# Reading the interface of a minibinder against a DsrE family protein

The target is a bacterial protein of the DsrE family, or possibly one domain of it. Its site is a largely nonpolar helical surface bordered by strands and loops, which a 63-residue minibinder meets with two helices.

Target sequence: MDTDQHFGLQVIICSGRGACERAVAGFGLALAAAASGTKVVILLTMHGAEWAIKTNGNQVDVPGFSSIAEYIDLIQNHGGRIELCATCLENACMLQGVGDGKRELRDGIHQVGLTNAATRTEHVPTVTF

Starting binder: PSESEKIILKIAKQMRRMREYLRERYESEGDDDDDDEDFEDFLEEMEIALKILERLAKRRLRQ

Predicted starting complex, target first:
Amino acid sequence: MDTDQHFGLQVIICSGRGACERAVAGFGLALAAAASGTKVVILLTMHGAEWAIKTNGNQVDVPGFSSIAEYIDLIQNHGGRIELCATCLENACMLQGVGDGKRELRDGIHQVGLTNAATRTEHVPTVTF
Amino acid sequence: PSESEKIILKIAKQMRRMREYLRERYESEGDDDDDDEDFEDFLEEMEIALKILERLAKRRLRQ
């Protein structure tokens, strides 16, 4: 049982709040692809795991662009899949305040291990931000 | 124009604006090359993204 997902584009987002322009560019590309009918998967990894937290990205960080929360909502409404590297979240962002609802994840995010994402890059066009 | 076309055009305009901003910042700093690796990586990412958007738009025009 391999990857039976038929993704046409994978967007890996490594950039967090310290590099908002890169993150916004990645989410924007994913939205355009999803809106055009491409089956898109986003992998939030490294500092990009920060965007999985419900309280992050609700403001416009880059003038002239949508907030990251708005991009995520639109991508999901167009059928895009958002995956989260669970290890990255535990190690980088969640050690403080993780637990009893102090840091809630956004709805619809799928926590995954890195193995499936690594093998996906061999068969799915992938762009990293 | 379809809703998909409106979104693609908006995103393309936004990404071209960001690319121009990054180029202006790079030129205004002169020959300070120590931080150029991250900047060049981002410009390369933007070029790839714009090529993907162009391909998506071509698919629409062929329909």
């Amino acid at each position: 049982m391999d990857t039976d997902q038929h993704f046409g584009l994978q967007v890996i987002i490594c950039s967090g709040r310290g590099a908002c322009e890169r993150a916004v560019a990645g989410f924007g590309l994913a939205l355009a692809a999803a809106a055009s009918g491409t089956k898109v998967v986003i992998l939030l990894t490294m500092h990009g795991a920060e965007w999985a937290i419900k309280t992050n990205g609700n403001q416009v960080d880059v003038p002239g662009f949508s907030s990251i929360a708005e991009y995520i909502d639109l991508i999901q409404n167009h059928g895009g899949r958002i995956e989260l590297c669970a290890t990255c979240l535990e190690n980088a962002c969640m050690l403080q305040g993780v637990g009893d609802g102090k840091r809630e994840l956004r709805d619809g995010i799928h926590q995954v291990g890195l193995t499936n994402a690594a093998t996906r890059t061999e068969h799915v066009p992938t762009v990293t931000f | 124009p379809s809703e998909s076309e409106k979104i693609i055009l908006k995103i393309a305009k936004q990404m071209r604006r960001m690319r121009e901003y990054l180029r202006e910042r790079y030129e205004s700093e002169g020959d300070d090359d120590d931080d150029d690796e991250d900047f060049e990586d981002f410009l390369e990412e933007m070029e790839i993204a714009l090529k993907i958007l162009e391909r998506l738009a071509k698919r629409r025009l062929r329909q």

All structures and all verdicts on binding here are computed, not measured. Each variant is built on the baseline, the best design so far, and compared with it.

## 1. Arg62Ala

Binder Arg62 lies in a terminal loop with no lasting target contact. The binder bearing Arg62Ala is predicted to stick about as well as the baseline, which stays. Alanine makes no steady contact either, which probably explains the indifference.

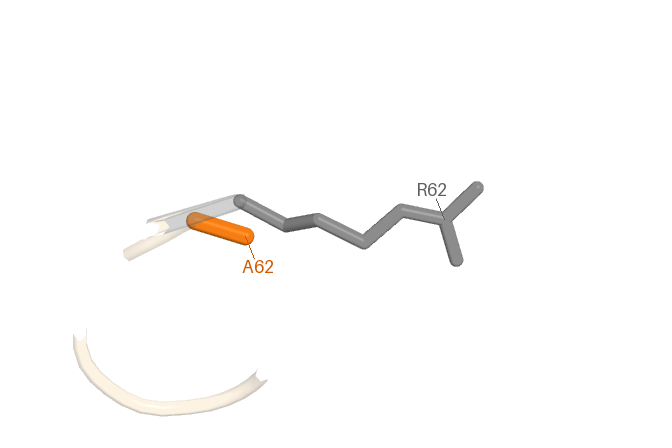
Arg62Ala, with the old side chain gray and the new one orange; target residues, blue in these close-ups, are too distant to appear. In every panel, a dashed line is a polar contact in that particular model; the description keeps to bonds found in a majority of the models.

## 2. Met46Leu

Met46, on binder helix 2, grazes target Ala25. The model reports improved binding for Met46Leu, which enters the baseline. Leucine touches Ala25 just as lightly, so contacts do not explain the gain.

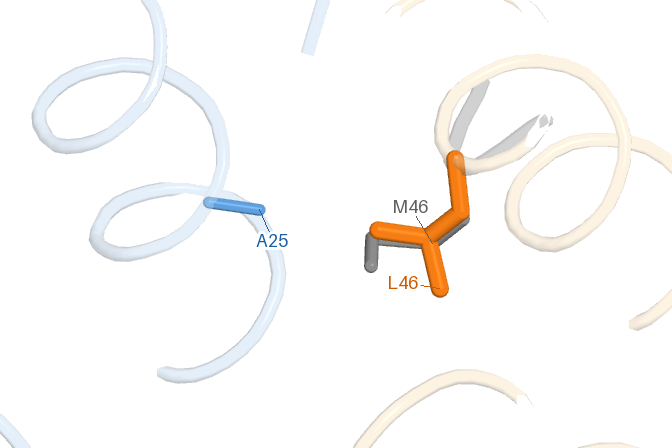
Met46Leu beside target Ala25.

## 3. Phe42Tyr and Ala49Val

On binder helix 2, Phe42 rests against target Glu21, Arg22 and Ala25, and Ala49 against target Leu29. With both mutations, predicted association is strongly disfavored relative to the baseline. No reliable pose emerges. Both side chains grow, so either could crowd the interface.

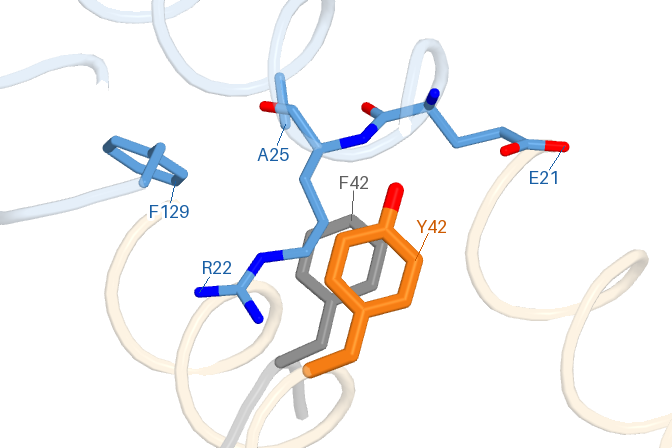
Phe42Tyr with target Glu21, Arg22, Ala25 and Phe129.

## 4. Phe42Tyr

Engineered alone into the baseline, at the ring lying on target Glu21, Arg22 and Ala25, Phe42Tyr loosens predicted binding. The pose is again uncertain. The added hydroxyl may lack room or a partner, and the larger loss in variant 3 suggests that Ala49Val added a cost.

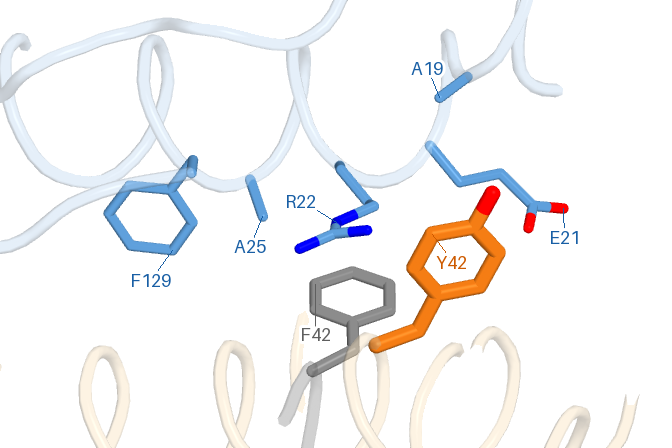
Phe42Tyr with target Ala19, Glu21, Arg22, Ala25 and Phe129.

## 5. Met18Ala

Met18, on binder helix 1, contacts target Glu21 and Phe65. When it becomes alanine, predicted affinity falls sharply. The model cannot place the binder reliably, but a methyl group is probably too short to fill this space.

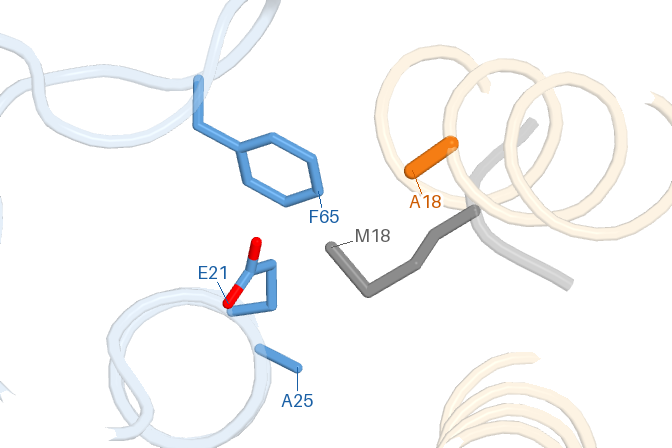
Met18Ala with target Glu21, Ala25 and Phe65.

## 6. Asp41Leu

Asp41, on binder helix 2, brushes target Arg22. Asp41Leu leaves predicted binding roughly flat and is not kept. Leucine finds no steady partner, and the lost negative charge apparently contributed little.

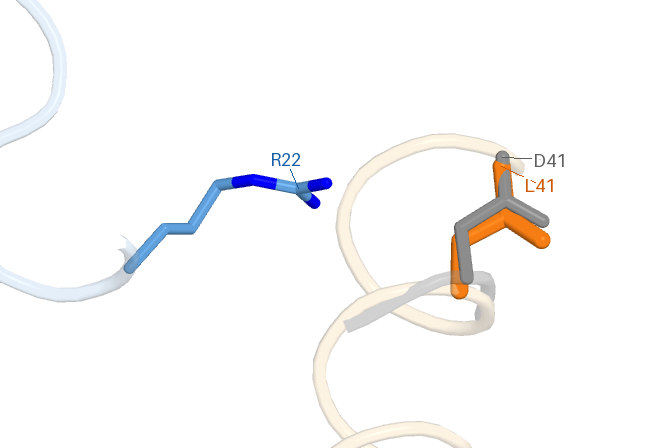
Asp41Leu near target Arg22.

## 7. Phe42Arg and Glu45Ser

Binder Phe42 covers target Glu21, Arg22 and Ala25, while binder Glu45 forms a salt bridge with Arg22 and leans on target Phe129. The binder bearing Phe42Arg and Glu45Ser is predicted to stick worse than the baseline.

Arg42 retains only the Arg22 contact, while Ser45 hydrogen-bonds to Arg22 and still meets Phe129. Binder Ala49 also shifts from target Leu29 to Phe129. Lost ring packing and adjacent positive charges are plausible causes, though the mutations are not separated.

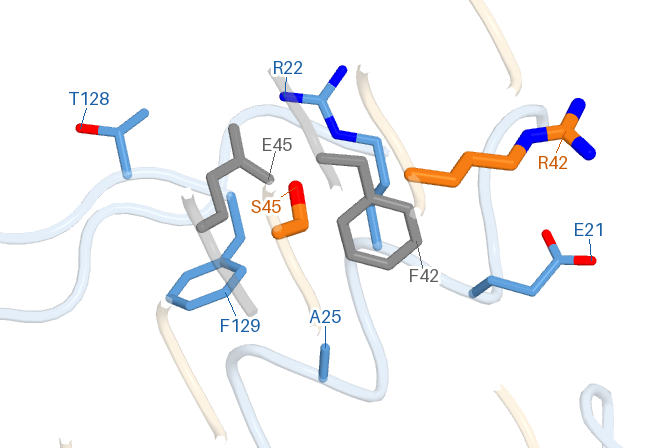
Phe42Arg and Glu45Ser with target Glu21, Arg22, Ala25, Thr128 and Phe129.

## 8. Phe42Ala

This mutation removes the binder's ring from target Glu21, Arg22 and Ala25. The model reports severely impaired binding. With no dependable pose, an unfilled gap is only an inference, but it suggests that this position needs nonpolar bulk.

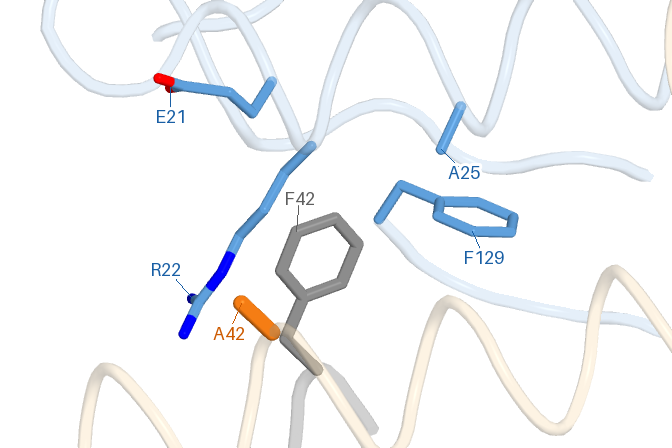
Phe42Ala with target Glu21, Arg22, Ala25 and Phe129.

## 9. Ile48Val

Ile48, on binder helix 2, lies against Val127 in a target strand. With Ile48Val, predicted association is on par with the baseline, which stays. Valine still reaches Val127, so the extra carbon seems dispensable.

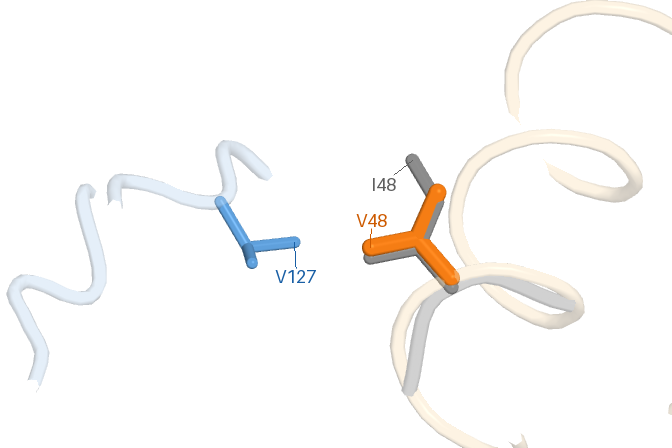
Ile48Val against target Val127.

## 10. Phe42Pro and Leu56Ile

Binder Phe42 sits on target Glu21, Arg22 and Ala25, and Leu56, farther along helix 2, on target Ala33. Together, Phe42Pro and Leu56Ile greatly loosen predicted binding, leaving no trustworthy pose. Proline removes the ring and tends to disrupt helices, which could be enough. Isoleucine's share is unknown.

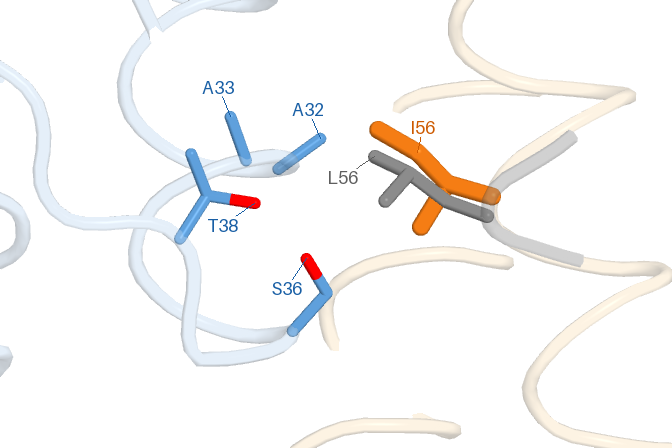
Leu56Ile with target Ala32, Ala33, Ser36 and Thr38.

## 11. Ser4Ala and Met18Leu

On binder helix 1, Ser4 hydrogen-bonds to the backbone of target Ala35, and Met18 contacts target Glu21 and Phe65. With Ser4Ala and Met18Leu, predicted affinity rises, and both enter the baseline.

Ala4 only skims target Ala35 and Ser36, Leu18 only skims Glu21, and binder Ile8 leaves Ser36. These thinner contacts do not explain the gain. Both new residues favor helices, and leucine keeps the bulk that alanine lacked at position 18, but neither can be credited alone.

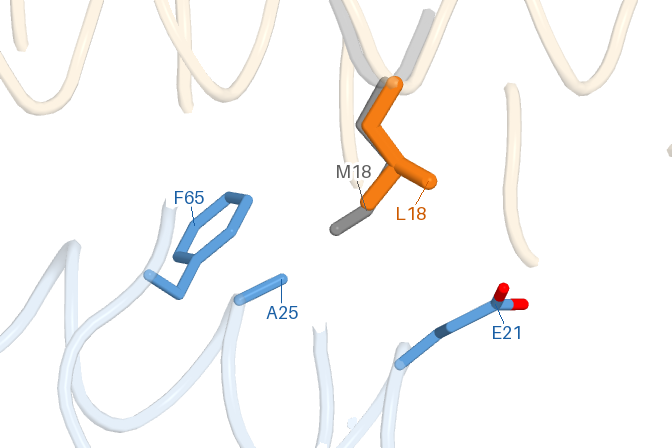
Met18Leu with target Glu21, Ala25 and Phe65.

## 12. Leu56Gln and Arg60Leu

Near the end of binder helix 2, Leu56 contacts target Ala33 and Ser36, and Arg60 grazes Ser36. Leu56Gln with Arg60Leu sends predicted binding far below the baseline.

Gln56 hydrogen-bonds to target Ser36 and Thr38 but loses Ala33, while Leu60 settles on Ser36. The new bonds may not repay the cost of burying a polar amide, although Arg60Leu could also be responsible.

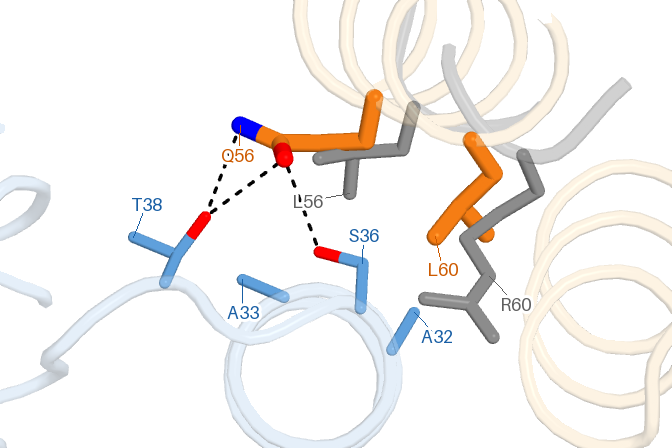
Leu56Gln and Arg60Leu with target Ala32, Ala33, Ser36 and Thr38.

## 13. Ile7Phe and Leu53Tyr

Ile7, on binder helix 1, meets target Leu31 and Ala35, and Leu53, on helix 2, meets target Leu29. The binder bearing Ile7Phe and Leu53Tyr is predicted to stick far worse than the baseline. Its placement is uncertain, but either ring may be too bulky for this close helical packing.

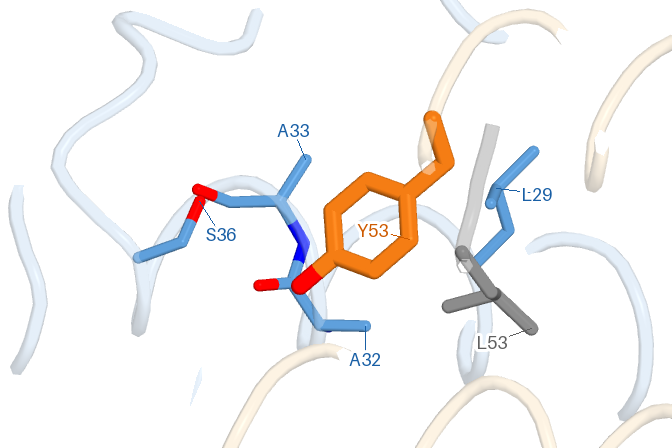
Leu53Tyr with target Leu29, Ala32, Ala33 and Ser36.

## 14. Phe42Tyr and Glu45Asp

Binder Phe42 lies on target Glu21, Arg22 and Ala25, and in this baseline binder Glu45 rests on target Phe129. For Phe42Tyr with Glu45Asp, the model reports badly impaired binding and no reliable pose. Tyrosine was already unfavorable alone. Aspartate's shorter reach and poor helix propensity may add to that, though the baseline has since changed.

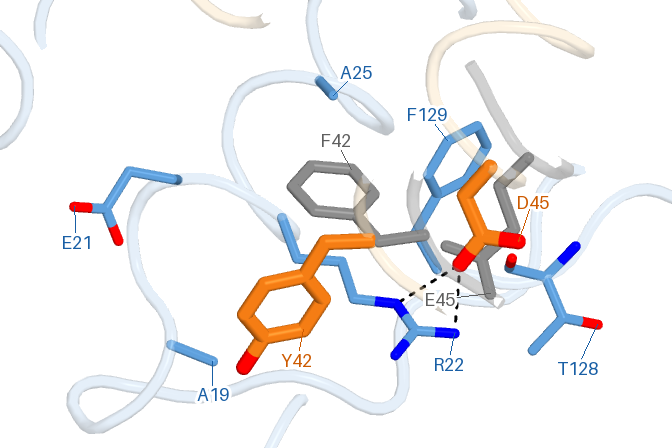
Phe42Tyr and Glu45Asp with target Glu21, Arg22, Ala25, Thr128 and Phe129.

## 15. Tyr21Thr

Tyr21, on binder helix 1, lightly touches target Glu21. With Tyr21Thr, predicted association is favored over the baseline, and the mutation is kept. Threonine has no steady target contact, so the reason is unclear. Removing a bulky ring at the rim may let its neighbors settle.

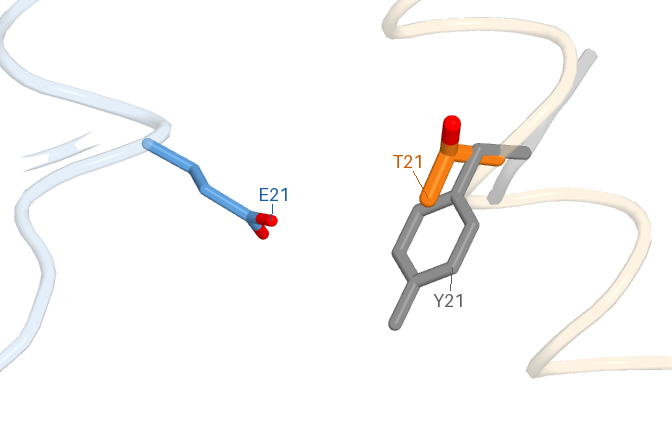
Tyr21Thr near target Glu21.

## 16. Met15Leu and Glu45Asn

Met15, on binder helix 1, contacts target Ala25 and Leu29, while binder Glu45 here pairs with target Arg22 and rests on Phe129. Engineered into the baseline, Met15Leu and Glu45Asn tighten predicted binding, and both are carried forward.

Leu15 keeps Ala25 and trades Leu29 for target Phe65. Asn45 gives up the salt bridge, lies against target Val127 and Phe129, and hydrogen-bonds to the backbone of target Thr128. A neutral amide may suit this strand, since it can donate a hydrogen bond as well as accept one, but the gain belongs to the pair.

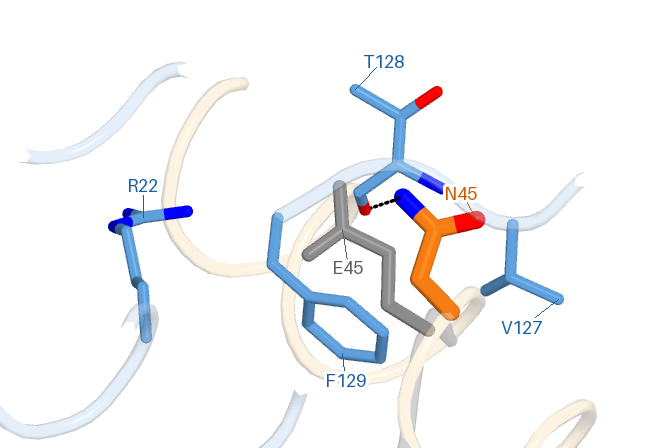
Glu45Asn with target Arg22, Val127, Thr128 and Phe129.

## 17. Ile11Glu and Gln14Asn

On binder helix 1, Ile11 covers target Gly28, Leu31 and Ala32, while Gln14 contacts target Phe65 and hydrogen-bonds to the Gly64 backbone. With Ile11Glu and Gln14Asn, predicted affinity holds about steady, and the baseline stays.

Asn14 preserves both interactions. Glu11 keeps Gly28 and Ala32, loses Leu31 and hydrogen-bonds to target Tyr71, which may offset the cost of its charge.

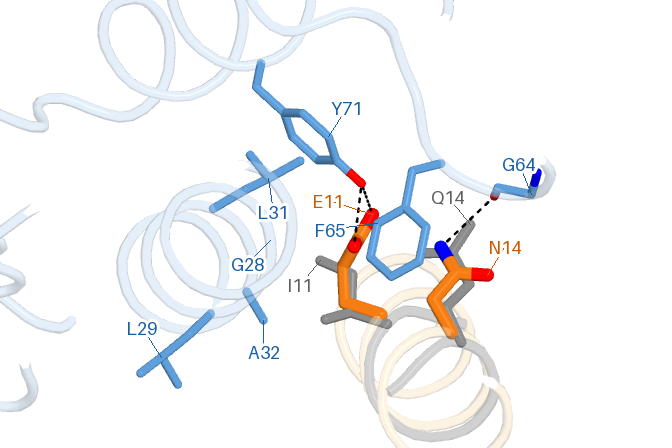
Ile11Glu and Gln14Asn with target Gly28, Leu31, Ala32, Gly64, Phe65 and Tyr71.

## 18. Leu22Val

Leu22, on binder helix 1, grazes target Glu21. Leu22Val leaves predicted binding essentially flat and is not kept. Valine makes the same faint contact, consistent with a peripheral position.

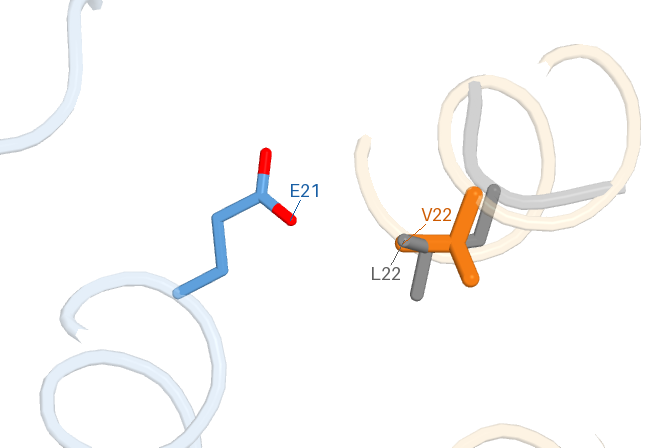
Leu22Val near target Glu21.

## What this target wants from a binder

The best design is variant 16, which carries Ser4Ala, Met15Leu, Met18Leu, Tyr21Thr, Glu45Asn and Met46Leu. It is predicted to bind far better than the starting design, with a confidently modelled interface.

Final binder: PSEAEKIILKIAKQLRRLRETLRERYESEGDDDDDDEDFEDFLENLEIALKILERLAKRRLRQ

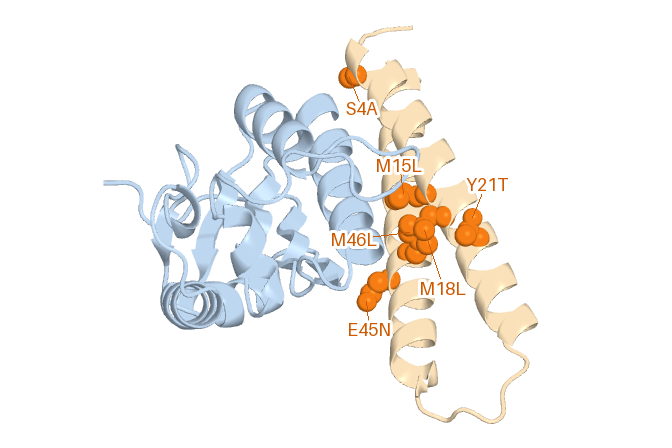
The final complex, with the target pale blue, the binder pale orange and the side chains that differ from the start as orange spheres.

The predictions favor phenylalanine at binder position 42, against target Glu21, Arg22, Ala25 and Phe129. Every variant replacing it fares worse. They also favor medium-sized nonpolar residues at binder positions 15 and 18, which reach target Phe65 in the final model. Binder Ile7, Ile11, Ala49, Ile52, Leu53 and Leu56 cover the target helix from Gly28 to Ala35, and either isoleucine or valine at position 48 serves for target Val127.

Polar groups appear to fit where they find partners: binder Gln14 with the target's Gly64 backbone, binder Asn45 with the Thr128 backbone, and even glutamate at binder position 11 with target Tyr71. At the rim, binder Arg25 pairs with target Glu21 and binder Arg59 with target Thr38, though neither is tested. Binder positions 22, 41 and 62 tolerate the changes tried.

The predictions argue against replacing binder Phe42 or shrinking position 18 to alanine. Less certainly, because the mutations come in pairs, they disfavor added bulk at binder positions 7, 49 and 53 and a polar side chain at 56.